# Side-chain changes in a minibinder against an XRE family regulator

The target was an XRE family transcriptional regulator from Pseudomonadota, possibly a single domain of it, and the starting design was a 92-residue minibinder. All structures and effects here were computed by a predictive model rather than measured, and real binding may differ.

Target sequence: MSPVSELQQCPQGNPSARSLLAKNLIRLRKGKKWSQEDLALECGLHRTFVAHVERQARNISIDNIERLATAFGVPVHVLLTPQGNRTVTS

Starting design: SEAARRAVMRALDRLLDLFFRLMDGVKGDEADRVFDDFMNAVMSVALDPNPDLEAARRRAERIYRRQEGLLPGESVRRIREAFEALLRALQQ

In silico complex, binder last:
């Protein structure tokens, strides 16, 4: 049988890159108390573009992912890292 | 000036809201590339303090040809008209 991860038995399965990006954007934006418009202004992007990314509607370029990461002051990989349920520790 | 900047922002909002709406539900790798390429082309000219409007028009023309493979011709014409409105606002 093909390799199967035990984690794939979760109801969600393995998250896609679009899903990880969307969830990390929402989390970081809300941590800054930013609207989608606020994030877009910080990045030089359009608010509707941000909304599409958060709804997982599009595959976007690495350059645009880098713009988003720069707005939050984080490395690009943070936007693509699963957060799991252990990012909130004291 | 604030008035000129506000006019550019209105034209930009109209253009990108239209484009994203018309692309909504259009799937595929080329659709994703066109979505990203056009957004970047538009933001590049809109945010450039000293844009080359003819170069921006030529860049957009190449993307319209790709859009014609994805969208009805009327939709591409509407996008083109909205882009030209942005370029006019930038000339102010």

The binder met the target with two helices. Helix 1 lay along target H46, R47, T48, F49 and H52, while helix 2 ran from target R58 past S61 and N64 to L45 and G44. The backbone of the connecting loop hydrogen-bonded to target R58. Each step was made on the best design so far, called the parent sequence, and compared with it.

## 1. F35D

F35D, in helix 2, made predicted binding much weaker. The phenylalanine had rested against target F49, H52 and R58, and the variant could not be placed reliably. A short, charged side chain probably suits this largely aromatic patch poorly.

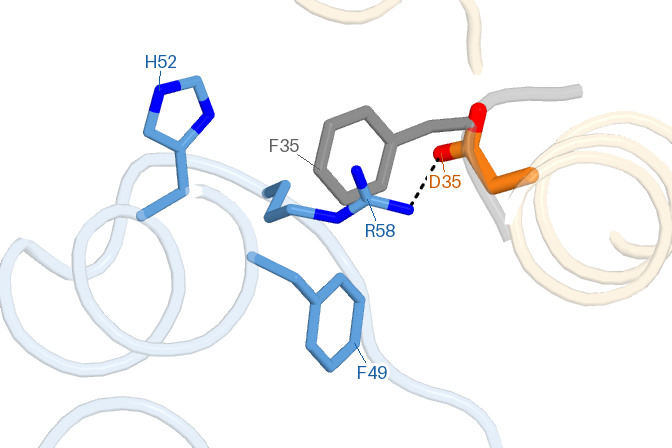
F35D is shown with the old side chain in gray, the new one in orange, and target F49, H52 and R58 in blue. Only one of the repeated predictions is pictured each time, with dashes for its possible hydrogen bonds; the text follows the consensus of the predictions, so the two can differ.

## 2. D13L

The predicted effect of D13L, in helix 1, was strongly negative. Aspartate had formed a hydrogen bond to target H46 and a salt bridge with target R47. A leucine side chain can make neither, which may explain why no dependable complex emerged.

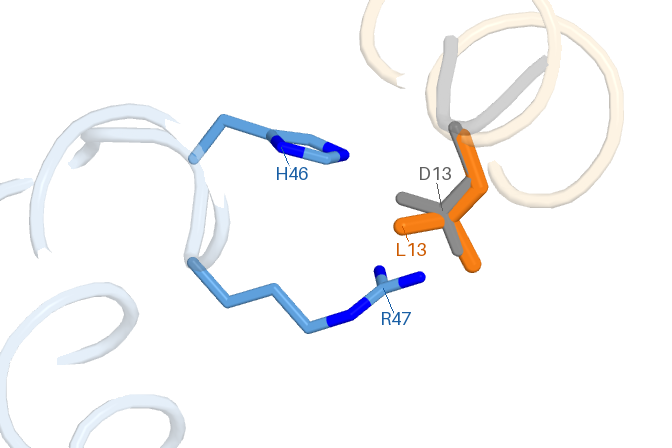
D13L is overlaid on the parent's pose beside target H46 and R47.

## 3. N40L

N40L, in helix 2, was predicted to diminish binding sharply. The asparagine had hydrogen-bonded to target N64, and with leucine the binder's position became uncertain. The two side chains are similar in size, suggesting that the polar amide mattered.

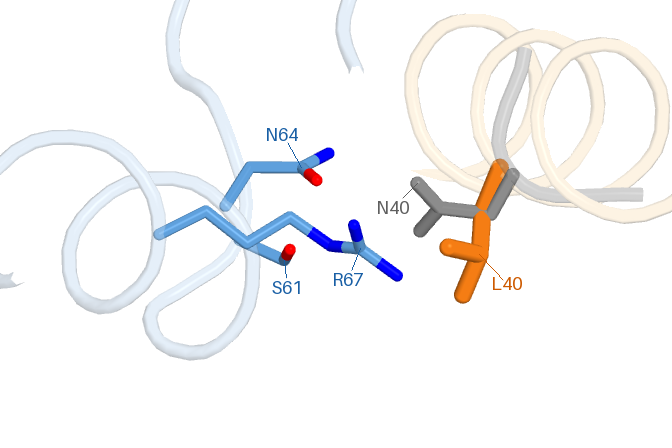
N40L appears with target S61, N64 and R67.

## 4. D13N

With D13N, predicted binding was far weaker. No trustworthy arrangement replaced the aspartate's contacts with target H46 and R47. Asparagine preserves the shape and can still hydrogen-bond, so the missing negative charge was a likely cause.

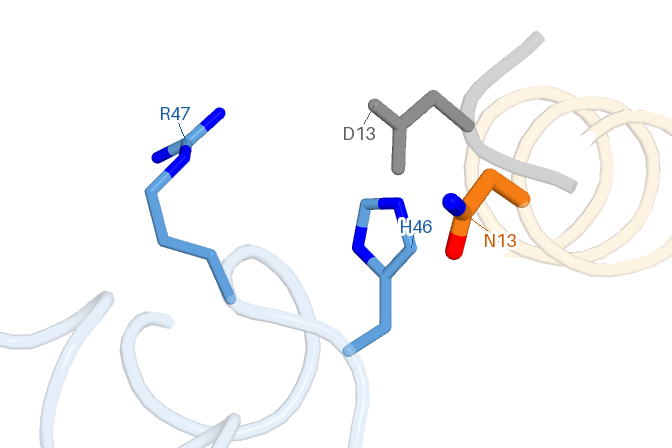
D13N is drawn beside target H46 and R47.

## 5. D24W

The loop change D24W had a large negative predicted effect. D24 had only grazed target H52 and R58, yet the variant had no well-defined placement. Those light contacts do not explain the result, though tryptophan's bulk may have disturbed the loop.

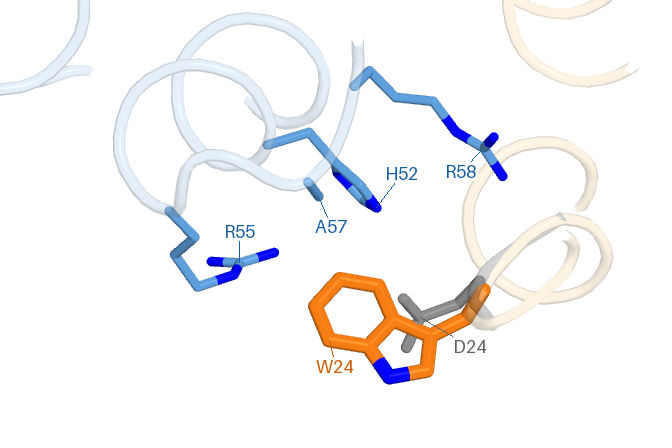
D24W is superimposed on the parent's pose with target H52, R55, A57 and R58.

## 6. D36P

Predicted binding was much weaker after D36P, in helix 2. Aspartate had touched target I60 and hydrogen-bonded to target S61, including its backbone, and N64. Proline cannot supply those bonds and tends to break helices, and either could explain the variant's uncertain placement.

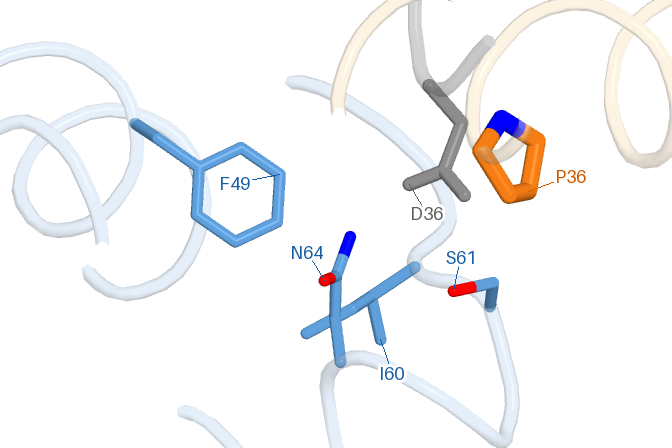
D36P is shown among target F49, I60, S61 and N64.

## 7. D36E

D36E was predicted to boost binding greatly. Glutamate kept the hydrogen bonds to target S61 and N64 and added packing against target F49 and N64. Its extra methylene plausibly let the same acidic group fit more closely.

Elsewhere, binder D32 gained a hydrogen bond to the target N59 backbone and binder M43 reached target H46, while binder D17 lost its bond to target T48. This variant became the parent sequence.

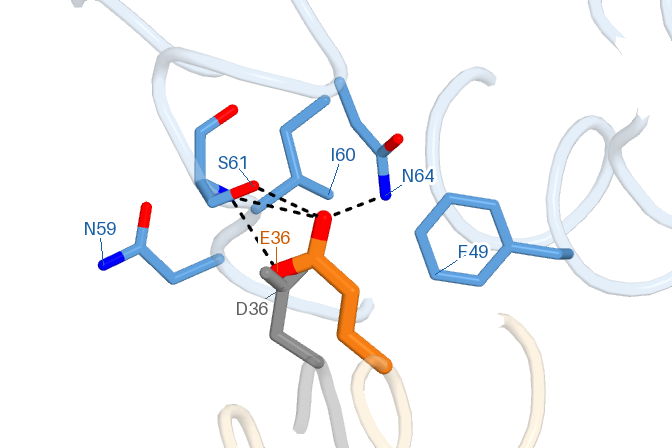
D36E is shown among target F49, N59, I60, S61 and N64.

## 8. E36S and M43H

Together, E36S and M43H in helix 2 made predicted binding far weaker. E36 had bonded to target S61 and N64, and M43 had covered target L45 and H46. The new complex was too uncertain to interpret. Serine may be too short or histidine too polar, but their effects could not be separated.

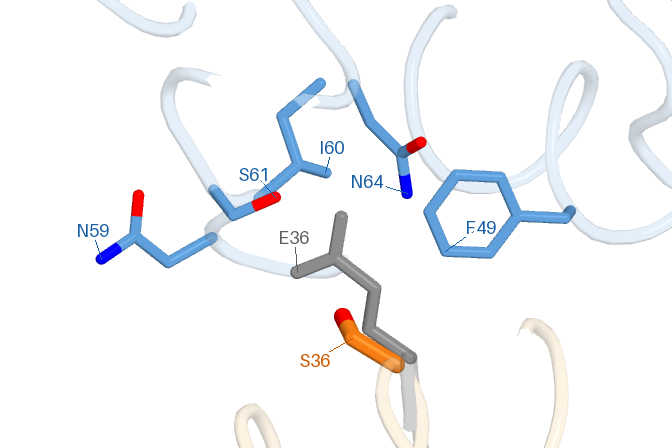
E36S is overlaid on the parent's pose with target F49, N59, I60, S61 and N64.

## 9. L16S

For L16S, in helix 1, the predicted effect was strongly negative. Serine kept leucine's contact with target H46 and even added a hydrogen bond, but binder M39 lost touch with target L45 and F49. Leucine's nonpolar bulk probably supported the neighbouring packing.

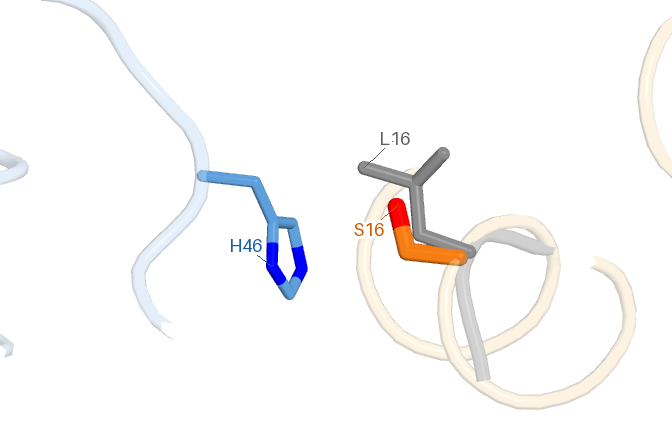
L16S appears next to target H46.

## 10. F35T and M39T

The helix 2 pair F35T and M39T was predicted to diminish binding greatly. Position 35 lost target F49 and H52, keeping only R58. Position 39, previously against target L45, H46 and F49, now just brushed F49. Binder F20 picked up target H52, but the small threonines probably left the surface underfilled.

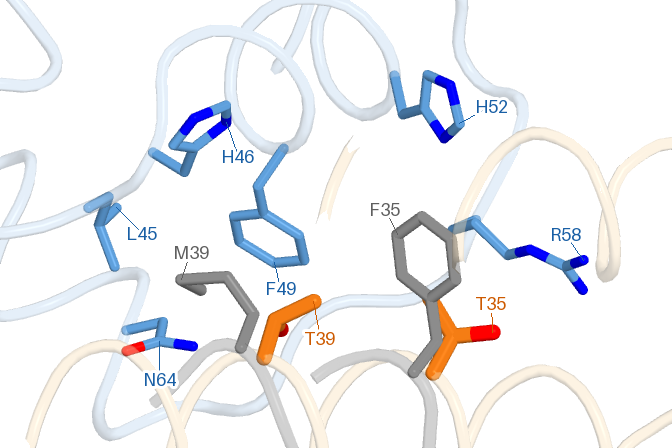
F35T and M39T are drawn with target L45, H46, F49, H52, R58 and N64.

## 11. F20A and M39H

With F20A in helix 1 and M39H in helix 2, predicted binding was stronger. Alanine gave up target H46 and F49 but still touched T48. Histidine stayed against target L45 and F49 and hydrogen-bonded to the H46 backbone, while binder L12 gained contact with target H46.

A ring that both packs and bonds may suit this site, although neither change was tested alone. Both were carried forward.

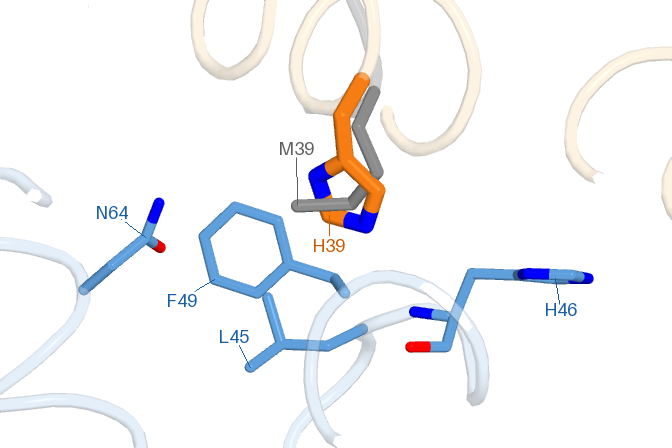
M39H is drawn with target L45, H46, F49 and N64.

## 12. V26W

V26W, in the loop, left predicted binding about the same. Both residues hydrogen-bonded to target R58 through their own backbone, which probably made the side chain unimportant. The parent sequence kept valine.

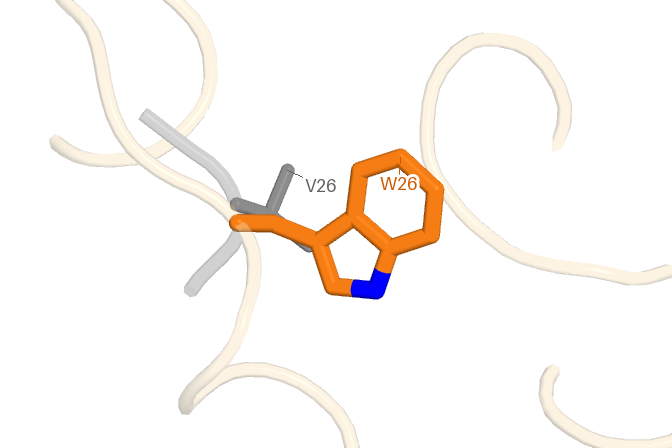
V26W is shown with no target residue near enough to draw.

## 13. A20H and F35M

The predicted effect of A20H with F35M was negative. H20 hydrogen-bonded to target T48 and, through its backbone, to H52, while M35 retained phenylalanine's partners. Binder D24 gained a bond to target Q56, and binder L47 lost target G44.

These contacts do not readily explain the decline. Methionine might fit the aromatic patch less well, or histidine might be costly to bury.

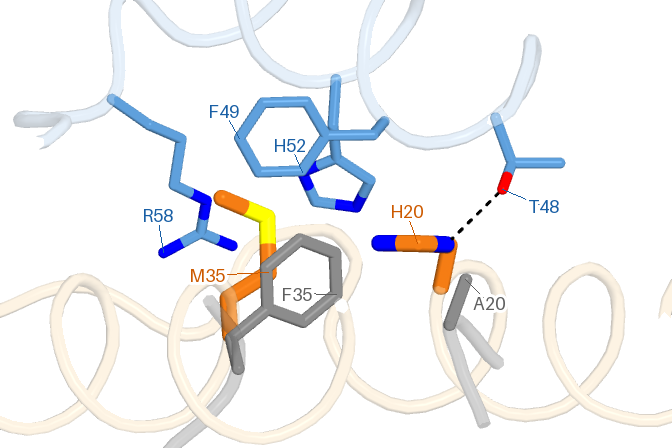
A20H and F35M appear with target T48, F49, H52 and R58.

## 14. D13E and D17W

Combining D13E and D17W in helix 1 gave much weaker predicted binding. E13 still bonded to target H46, and W17 lay across target H46, R47 and T48. However, neither position kept its salt bridge with target R47, and binder L12 lost target H46. The added packing apparently could not compensate.

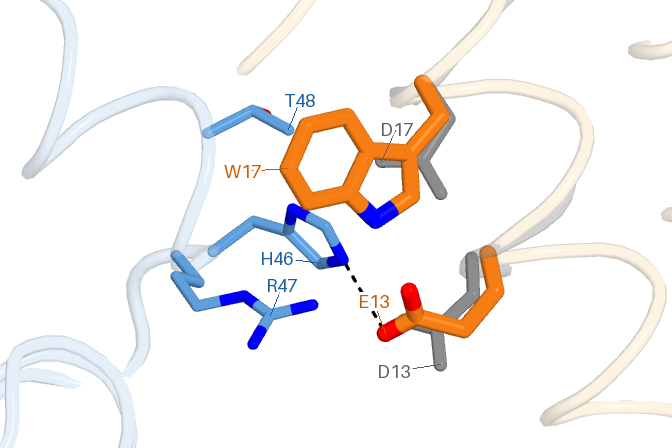
D13E and D17W are shown beside target H46, R47 and T48.

## 15. H39Y

H39Y had an essentially neutral predicted effect. Tyrosine kept target F49, left L45, and hydrogen-bonded to T48 instead of the H46 backbone. Binder A20, D24 and G25 gained bonds to target H52 or Q56, while binder M43 lost target H46 and binder L47 lost target G44. Gains and losses may have cancelled, and histidine stayed.

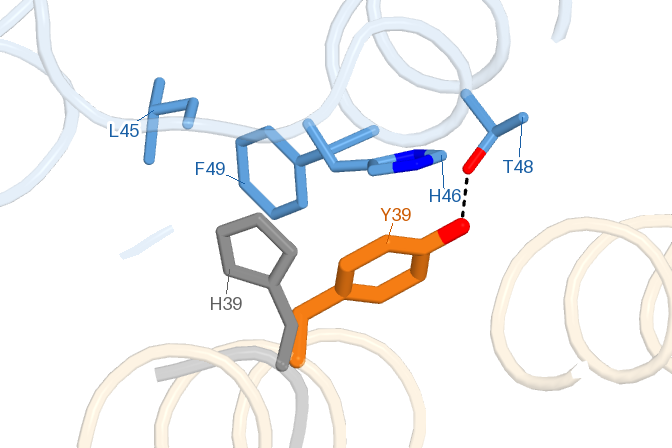
H39Y is drawn with target L45, H46, T48 and F49.

## 16. M9K

M9K, in helix 1, was predicted to boost binding. Methionine had made no lasting contact with the target, whereas lysine formed a salt bridge with target E37. Its long, positive side chain seemed to extend the interface to this acidic neighbour, and K9 joined the parent sequence.

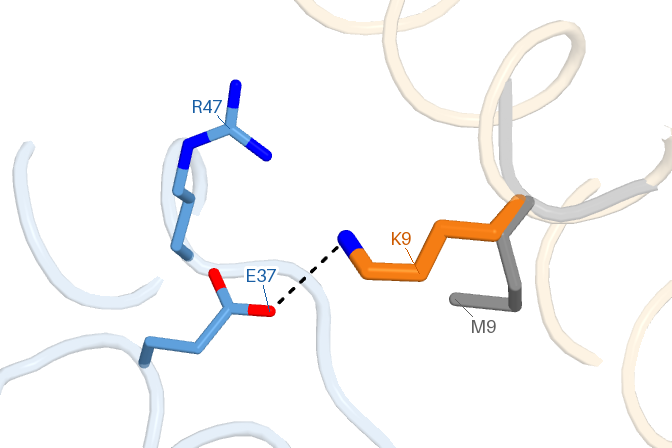
M9K appears beside target E37 and R47.

## 17. D13E

On its own, D13E made predicted binding far weaker. In this parent sequence, D13 had only hydrogen-bonded to target H46. Glutamate exchanged that bond for packing and a salt bridge with target R47, but it also approached target E37, whose bridge with binder K9 disappeared. The longer side chain probably brought like charges too close.

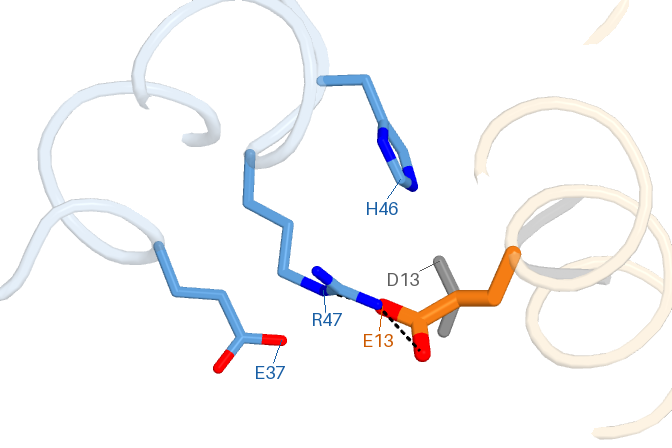
D13E is shown with target E37, H46 and R47.

## 18. A31V

Predicted binding was weaker with A31V, in helix 2. Alanine and valine both merely skimmed target R58, so the contacts offer no explanation. Valine's lower preference for helices is one possibility.

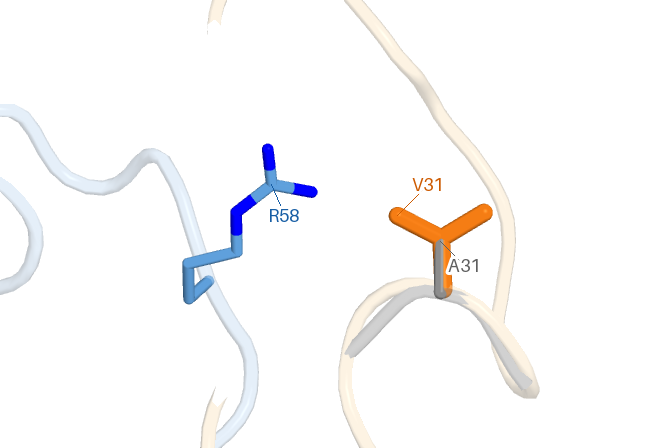
A31V is drawn near target R58.

## The final design and what the predictions favor

The best design came from step 16 and carried M9K, F20A, D36E and M39H. Its predicted binding was much stronger than that of the starting design, and its interface was modelled with confidence.

Final sequence: SEAARRAVKRALDRLLDLFARLMDGVKGDEADRVFEDFHNAVMSVALDPNPDLEAARRRAERIYRRQEGLLPGESVRRIREAFEALLRALQQ

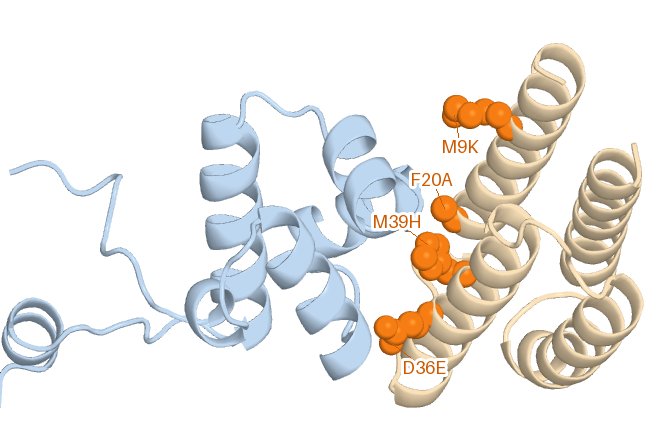
The final complex is shown with the target in pale blue, the binder in pale orange, and side chains that differ from the start as orange spheres.

On binder helix 2, the predictions favor an aromatic F35 against target F49, H52 and R58, glutamate at 36 reaching target S61 and N64, and a polar N40 beside target N64. Position 39 suits a ring that can hydrogen-bond, either histidine or tyrosine, at least alongside a small A20. Binder D32 pairs with target R18 and R58, though it was never varied.

On helix 1, they favor lysine at 9 opposite target E37, with a short, acidic D13 and a nonpolar L16 at target H46. Binder D17 supplies a salt bridge to target R47, but was never changed alone.

They argue against neutralizing or lengthening D13, shrinking the side chains at 16 and 35, or placing proline at 36, leucine at 40, tryptophan at 24 or valine at 31. Extra contacts alone did not ensure stronger predicted binding, which appeared to depend on matching each side chain's charge, reach and bulk to its patch of the target.